Engineer: The target is thymidylate synthase from Nonlabens, possibly one domain of it. Our nanobody's modelled site spans its N-terminus and nearby loops, strands and helices.

Target sequence: MNPVKVDQFDFGQLEYYSCFVIGKIDPNVVVDDNVAKVLLNSSKKYFGKNKYVYISDREIGHNVDLSVYKYVDAKRVIGIAIVSSHREELIVSAGKEQAAYSGSFGVFNTMDSAISWAESLVEGQDQ

Starting nanobody: QVQLVESGGGLVQAGASLRLSCAASGSTVNSVSAILGWYRQAPGKQRELVAAIANYNGYTNYADSVKGRFTISRDRAKNMVYLQMNSLKPEDTAVYYCNFFRPRIGSTEESWGQGTQVTVSS

Predicted complex (target, then binder):
């Protein structure tokens, strides 16, 4: 699976596709204000005014400071997906993130199911 | 199933221009997740990406060797993908393939055209 663009950072990377982006953040990183702003600025440059879905690849896992969701514009980031083959171990922490995020939120065992969900969300937008 | 038919290849002199066309058809060709592209394969070499365009946001990506010389574009109404090739060099000689790709890890929907030959003489 080949992304259209990759933004590489010292804390992870963003893999950009047509209507979604996959975030792969290093396991010793906390996604705090500084990291979140870098991710959001990079995504804003790529998607512009288009609505999109952020897919968090958490197979290895990382930590998120819940306060960063204050910076997420749910009118642009219309969906957030969490992906891990260990989904059941993430349900409590993902529930806290879901409560902090005002858009559509999902937790998935496989990347393919998250991608299908993202596609359906974007296709469902009235333009 | 997406089907792709290339045209516009030929023999040209170095420094010339060519425009490749790809007619795309199928129920998923306009999917928001789809990426359309051009690849090329020179004799004895592996197939390499030349240019890609994302269906949804129109973002384009190019191989370093063609940046500034080649332009990918799409006509959504006609389901056409184009590759404008300017300032052609002998090293651009290859079979050029149109590609359709809808990202999946387990069951990627991908289609290839049969290819069109581009030959650039010095």
């Amino acid at each position: 699976m080949n992304p259209v663009k990759v933004d590489q950072f010292d804390f992870g990377q963003l893999e950009y596709y047509s209507c979604f982006v996959i975030g792969k953040i290093d396991p010793n990183v906390v996604v705090d204000d500084n990291v979140a702003k870098v991710l959001l600025n990079s995504s804003k440059k790529y998607f512009g005014k288009n609505k999109y879905v952020y897919i968090s690849d958490r197979e290895i896992g990382h930590n998120v400071d819940l306060s960063v969701y204050k910076y997420v514009d749910a009118k642009r980031v219309i969906g957030i997906a969490i992906v891990s083959s260990h989904r059941e171990e993430l349900i409590v922490s993902a529930g806290k993130e879901q409560a902090a995020y005002s858009g559509s939120f999902g937790v998935f065992n496989t990347m393919d199911s998250a991608i299908s969900w993202a596609e359906s969300l974007v296709e469902g937008q009235d333009q | 199933q997406v089907q792709l038919v290339e045209s516009g290849g030929g023999l040209v002199q170095a420094g010339a221009s060519l425009r490749l066309s790809c007619a795309a058809s199928g129920s998923t060709v306009n999917s928001v997740s789809a990426i359309l592209g051009w690849y090329r394969q020179a004799p004895g070499k592996q197939r390499e990406l030349v240019a890609a365009i994302a269906n949804y946001n129109g973002y384009t990506n190019y191989a370093d060797s063609v940046k500034g010389r080649f332009t990918i574009s799409r006509d959504r109404a006609k389901n056409m993908v184009y590759l404008q090739m300017n300032s052609l060099k002998p090293e651009d000689t290859a079979v050029y393939y149109c590609n359709f790709f809808r990202p999946r890890i387990g069951s990627t929907e991908e289609s290839w055209g049969q290819g069109t030959q581009v030959t650039v003489s010095s």

Analyst: All structures and binding effects here are computed predictions, with no laboratory measurement behind them. Numbering runs sequentially along each chain, without an antibody scheme.

Engineer: Each step mutates the running best nanobody and is compared with it. What about V32P, in CDR1?

Analyst: Binder Val32 lies against target Cys19, Glu119, Val122 and Glu123, and its backbone hydrogen-bonds to Ser18. Proline is predicted to destabilize the complex. It keeps everything but the Glu119 contact, so its rigid ring may fit this patch less well.

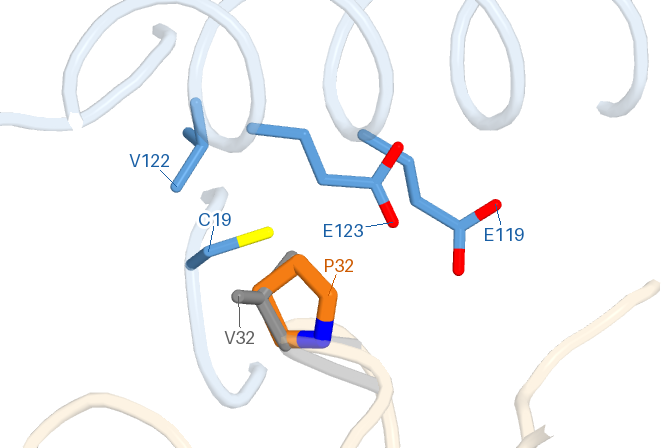
V32P beside target Cys19, Glu119, Val122 and Glu123, with the old side chain gray, the new one orange and target residues blue. In every panel, a dashed line is a polar contact in that particular model; some don't hold up in repeat predictions, and the text doesn't count them.

Engineer: Next is S31Y/A54S/I105N, one mutation per CDR. Binder Ser31 hydrogen-bonds to target Glu119, and binder Ala54 touches target Ser18. Binder Ile105 meets target Met1 and Met111, with a backbone bond to Asp112.

Analyst: That is a large predicted loss. No reliable pose emerges, so contacts cannot tell us which mutation is responsible.

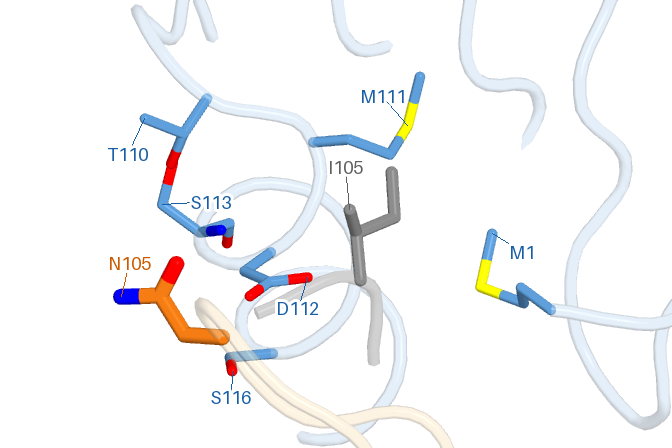
I105N overlaid on the earlier pose, near target Met1, Met111 and Asp112.

Engineer: And Y59M/F101L/P103I?

Analyst: In CDR2, Tyr59 rests on target Val4, Lys5 and Tyr46. In CDR3, Phe101 and Pro103 both touch target Met1, and the proline also reaches target Tyr17 and Phe20. The variant is expected to be a much weaker binder, and its placement is uncertain. Removing two aromatic rings and a loop-stiffening proline could cost both surface and shape.

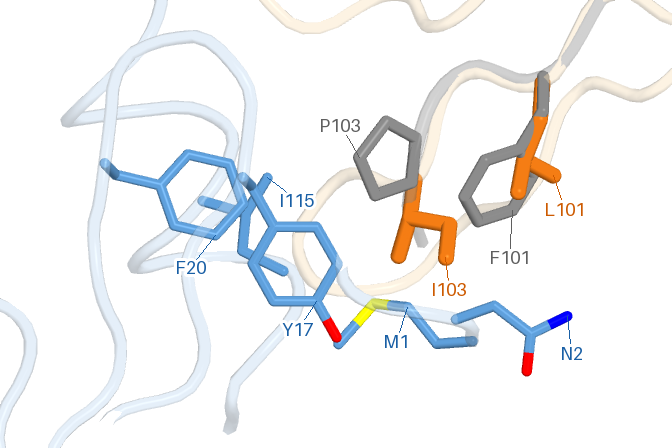
F101L/P103I overlaid on the earlier pose, near target Met1, Tyr17 and Phe20.

Engineer: I35V/F101L/P103L changes the same CDR3 pair and shortens Ile35 in CDR1, which contacts target Val4.

Analyst: It underperforms badly in silico, again without a dependable pose. Both steps replace binder Phe101 and Pro103, which casts suspicion on that pair without isolating either.

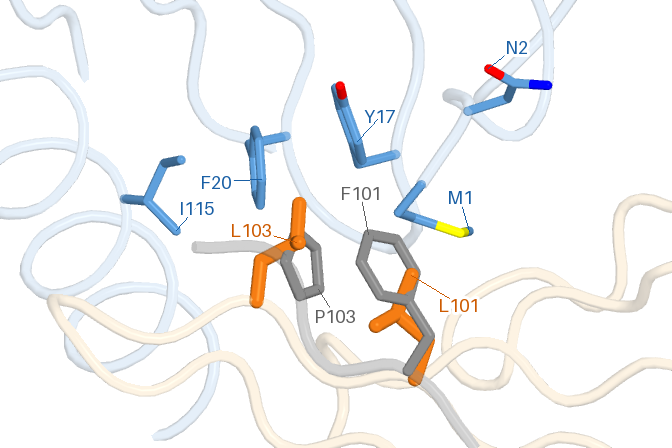
F101L/P103L near target Met1, Tyr17 and Phe20.

Engineer: What about I105P/G106S? Both CDR3 residues bond to target Asp112 through their backbones, and the isoleucine touches the two target methionines.

Analyst: Predicted binding is about unchanged, so the starting design stays. Binder Pro105 lacks an amide hydrogen and loses its bond, but touches target Met1, Met111, Asp112 and Ile115. Binder Ser106 adds a side-chain bond to Asp112, while binder Ser31 loses its bond to target Glu119. These changes may cancel.

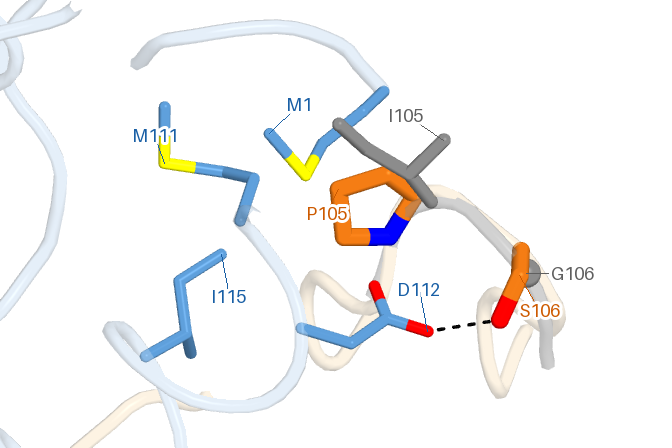
I105P/G106S with target Met1, Met111, Asp112 and Ile115.

Engineer: How does S33N/Y56W/N57F fare?

Analyst: Ser33 in CDR1 hydrogen-bonds to target Glu119. In CDR2, Tyr56 nestles among target Ser18, Cys19, Asn50, Lys51 and Val122, and binder Asn57 bonds to the backbone of target Tyr46. The trio is predicted to destabilize the complex severely, leaving no trustworthy pose. Every replacement is larger, so crowding is plausible.

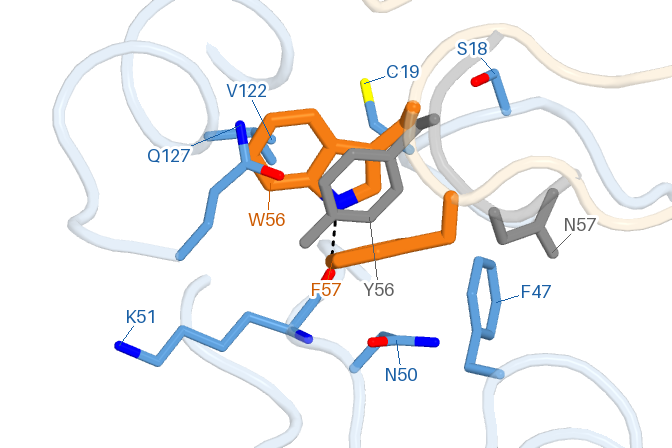
Y56W/N57F near target Ser18, Phe47, Asn50 and Lys51.

Engineer: F101Y adds a hydroxyl to the CDR3 ring that leans on target Met1. What follows?

Analyst: A large predicted gain, and this becomes the running best. Binder Tyr101 hydrogen-bonds to the backbone of target Asn2, suggesting that a polar tip suits the target's N-terminus. The gain comes even though binder Ser31 and Asn57 lose their hydrogen bonds and binder Pro103 leaves target Phe20.

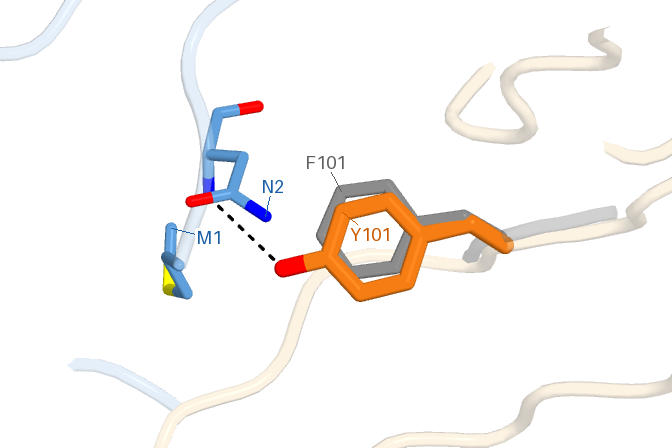
F101Y beside target Met1 and Asn2.

Engineer: With that carried forward, I105S replaces the isoleucine lying against target Met1 and Met111.

Analyst: The two designs are about level in silico, so it is not kept. Binder Ser105 retains target Met1 and the backbone bond to Asp112, gives up Met111, and adds a side-chain bond to Asp112. The polar contact may offset the lost hydrophobic one.

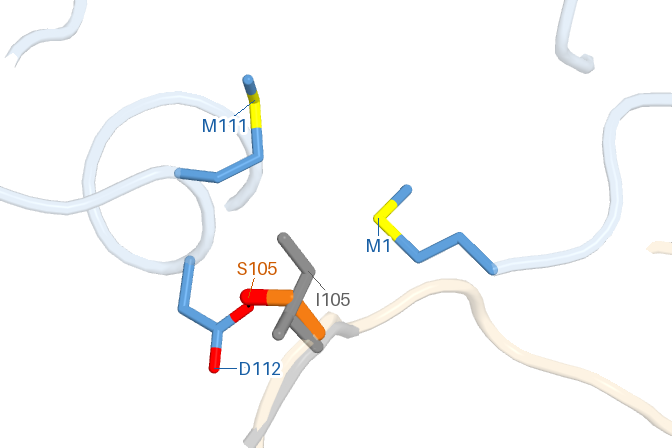
I105S with target Met1, Met111 and Asp112.

Engineer: Then V32F/N57I? Binder Val32 still sits between target Cys19 and the Glu119 helix, and binder Asn57 touches target Tyr46.

Analyst: This is expected to be a weaker binder. Its Phe32 stops packing against target Glu119 but gains a backbone bond to Glu123, and its Ile57 spreads across target Ser18, Tyr46, Phe47 and Asn50. These broader contacts do not explain the loss.

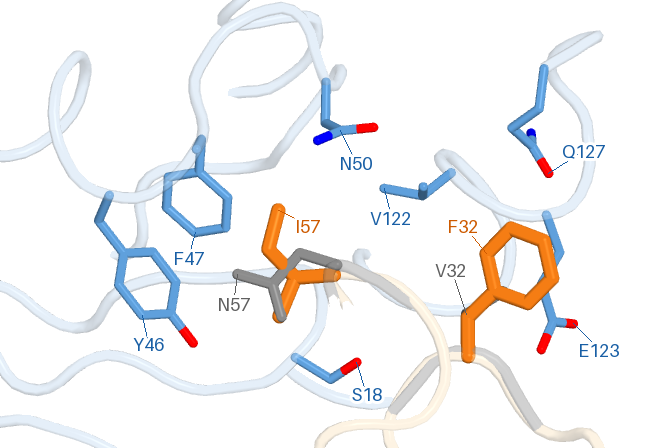
V32F/N57I near target Ser18, Tyr46, Val122 and Glu123.

Engineer: What of T60A/I105S/T108S?

Analyst: Thr60 in CDR2 and Thr108 in CDR3 make no lasting target contact, while binder Ile105 lies on the target methionines. The combination outperforms the running best in silico and replaces it. Binder Ser105 touches both methionines and bonds twice to target Asp112, and binder Asn57 regains its bond to target Tyr46. Since I105S alone is neutral, the other mutations may help indirectly, though neither engages the target.

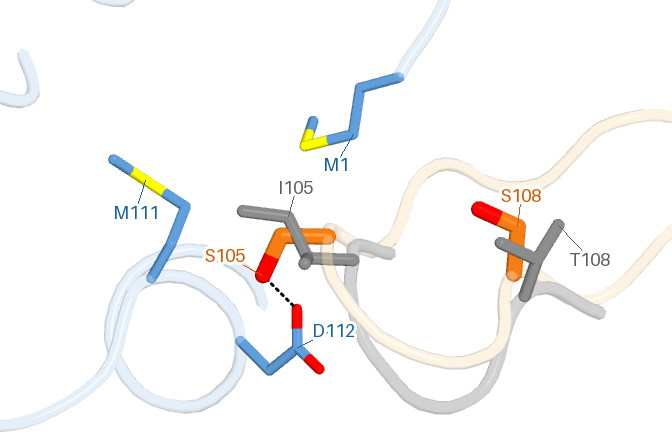
I105S/T108S with target Met1, Met111 and Asp112.

Engineer: Now V32F/Y101W/G106N. Besides the valine by target Cys19, it changes binder Tyr101, bonded to target Asn2, and binder Gly106, bonded to target Asp112.

Analyst: The predicted loss is large. Binder Trp101 touches target Met1, Asn2 and Tyr17 without the hydrogen bond, binder Phe32 leaves target Cys19 and Glu119, and binder Asn106 has no stable partner. The bulkier rings may displace the loops, but no mutation is isolated.

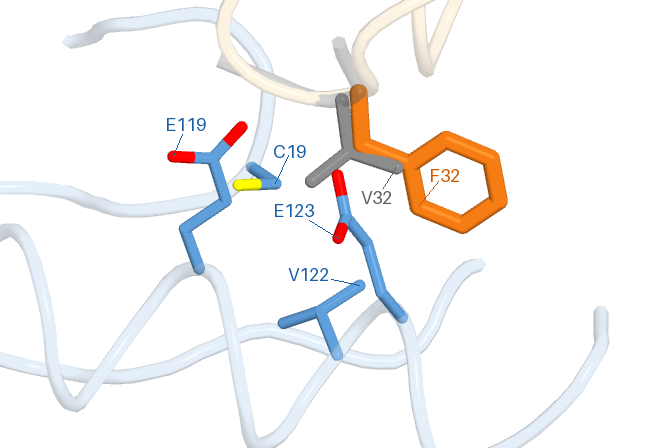
V32F beside target Cys19, Glu119, Val122 and Glu123.

Engineer: And R104L, in CDR3?

Analyst: Binder Arg104 forms a salt bridge with target Glu119, hydrogen-bonds to Ser116 and lies along Asp112 and Ile115. Leucine is predicted to destabilize the complex greatly. It only grazes Glu119, and binder Tyr101 and Ser105 each lose a hydrogen bond. This acidic helix appears to favor arginine's reach and positive charge.

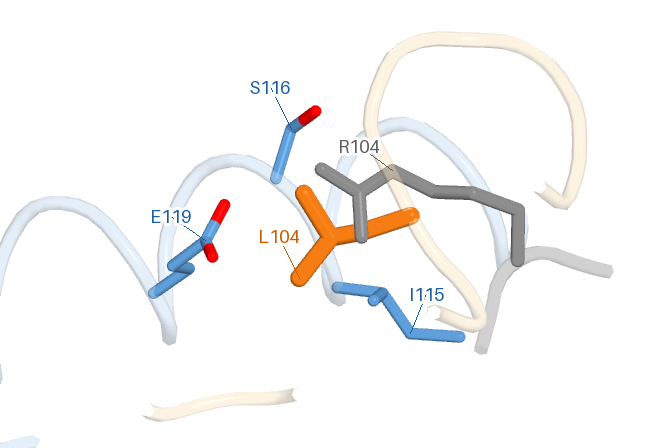
R104L near target Ile115, Ser116 and Glu119, with the old binder overlaid on the new pose.

Engineer: Next, N57S/G106N. Binder Asn57 bonds to the backbone of target Tyr46, and binder Gly106 uses its own backbone to bond to target Asp112.

Analyst: The pair is predicted to stabilize the complex and becomes the running best. Binder Ser57 makes backbone hydrogen bonds with target Ser18, bonds to Tyr46, and fits against both and Phe47. Binder Asn106 simply keeps the Asp112 bond. The smaller serine may let CDR2 settle closer, though its share of the gain is unknown.

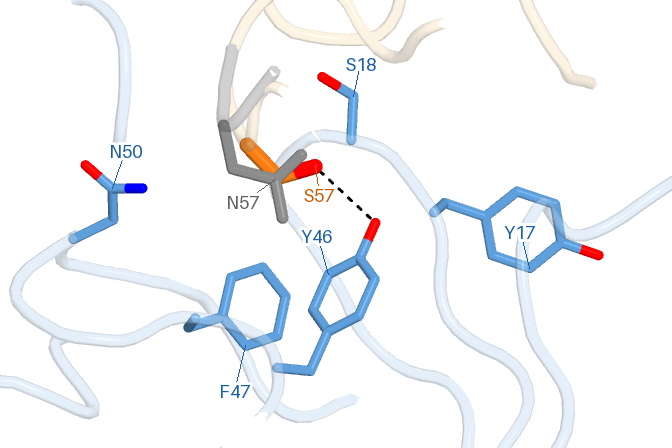
N57S among target Ser18, Tyr46 and Phe47.

Engineer: What happens with Y101K, where the binder's tyrosine touches and hydrogen-bonds to target Asn2?

Analyst: Computed binding hardly moves, and tyrosine stays. Lysine only brushes Asn2, while binder Ala54 picks up target Val4. The hydrogen bond therefore seems dispensable here. A polar tip, which tyrosine and lysine share and phenylalanine lacks, may matter more.

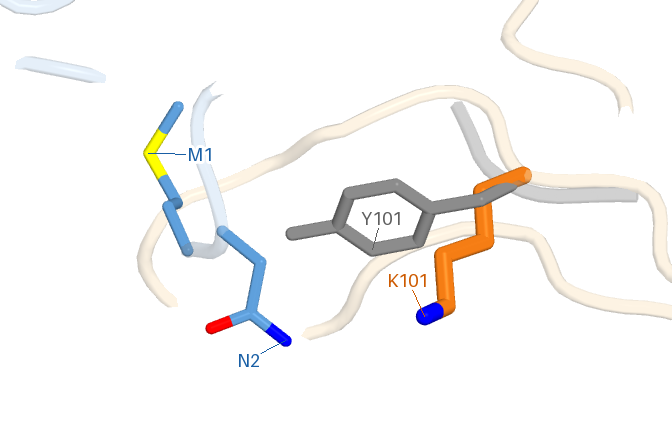
Y101K beside target Met1 and Asn2.

Engineer: How about S33Y/Y56T/Y59Q?

Analyst: Binder Ser33 bonds to target Glu119, binder Tyr56 bonds to target Ser18 and Lys51, and binder Tyr59 covers target Val4, Lys5 and Tyr46. The variant is expected to be a far weaker binder, and it cannot be placed with confidence. Crowding in CDR1 or lost aromatic surface in CDR2 could be responsible.

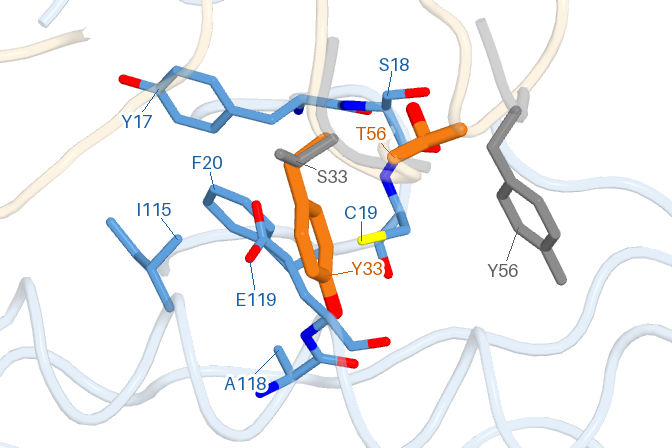
S33Y/Y56T overlaid on the earlier pose, near target Ser18, Cys19 and Glu119.

Engineer: N55R/S57N alters two CDR2 residues whose backbones bond to target Ser18. What is the result?

Analyst: It underperforms in silico. Binder Arg55 scarcely reaches Ser18, binder Asn57 contacts only target Tyr46, and binder Tyr56 loses its packing against target Lys51. Losing the bonds to Ser18 is a likely cause, and either mutation could contribute.

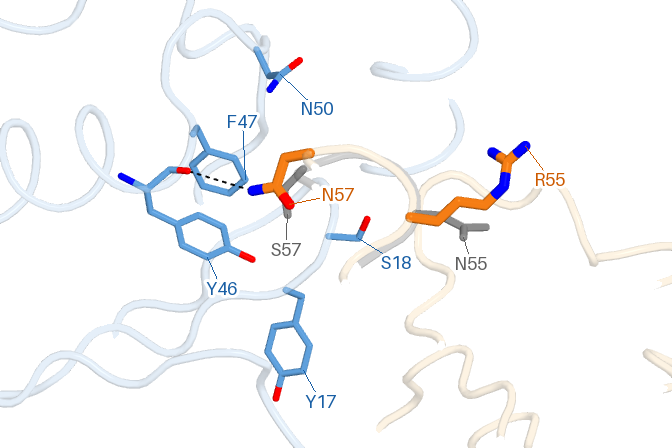
N55R/S57N near target Ser18, Tyr46 and Phe47.

Engineer: And S57D alone, at the serine tucked against target Ser18, Tyr46 and Phe47?

Analyst: That brings a large predicted loss. Aspartate makes only glancing contacts, the serine's hydrogen bonds vanish, and binder Tyr59 leaves target Lys5. A carboxylate is probably costly to bury in this snug, partly aromatic spot.

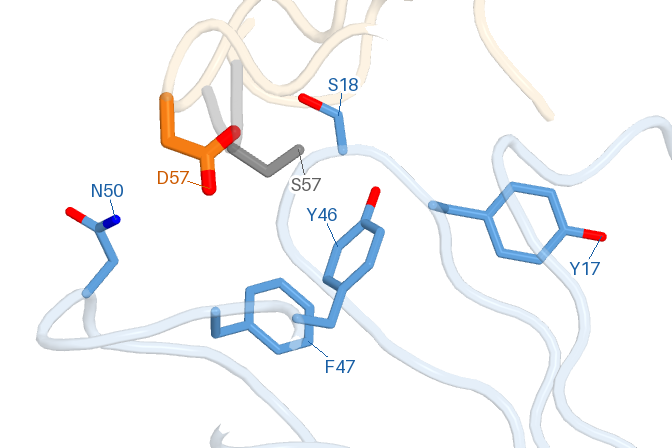
S57D among target Ser18, Tyr46, Phe47 and Asn50.

Engineer: What about S31N/N61L? By now Ser31 in CDR1 only skims target Glu119, as Asn61 in CDR2 does target Val4.

Analyst: There is no clear predicted gain or loss, so the running best stands. Binder Leu61 rests against Val4, and binder Asn31 lightly touches target Glu119 and Glu123. Both positions seem peripheral.

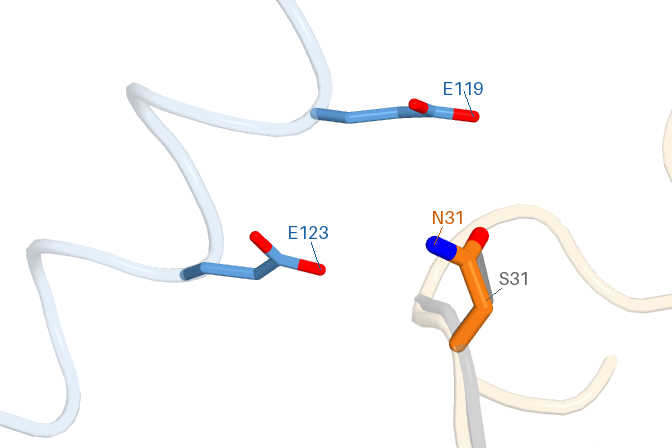
S31N beside target Glu119 and Glu123.

Engineer: Which design is best overall?

Analyst: The one carrying N57S/T60A/F101Y/I105S/G106N/T108S. It is expected to be a much stronger binder than the start, and its interface is modelled with confidence.

Final nanobody: QVQLVESGGGLVQAGASLRLSCAASGSTVNSVSAILGWYRQAPGKQRELVAAIANYSGYANYADSVKGRFTISRDRAKNMVYLQMNSLKPEDTAVYYCNFYRPRSNSSEESWGQGTQVTVSS

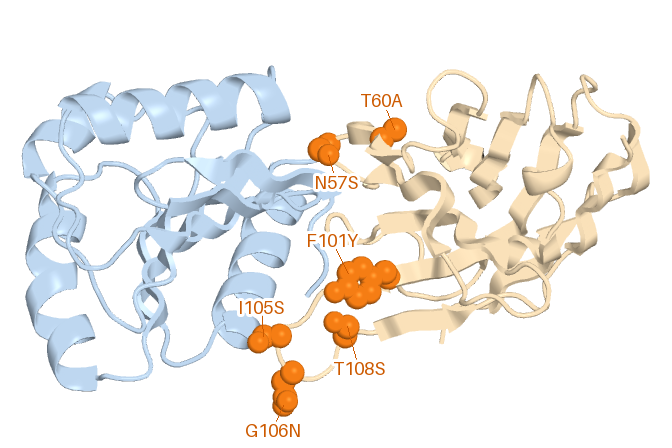
The whole final complex, with the target pale blue, the binder pale orange and side chains that differ from the start as orange spheres.

Engineer: So what does this target want from a binder?

Analyst: Along its acidic helix, the predictions favor positive charge and hydrogen bonding. Binder Arg102, Arg104 and Ser33 converge on target Glu119, with the clearest evidence for Arg104, while the backbones of binder residues 105 and 106 hold target Asp112. At binder position 101, facing the target's N-terminus, they favor a polar-tipped side chain such as tyrosine or lysine.

Around target Ser18 and Tyr46, the favored binder has a small, neutral serine at 57, keeps Asn55's backbone bond, and packs with Val32, Tyr56 and Tyr59. The predictions argue directly against proline at binder position 32, aspartate at 57 and leucine at 104. Adding bulk at 32, 33 or 57, or replacing Tyr56, Tyr59 or Pro103, also looks unfavorable, though that evidence comes only from combined mutations.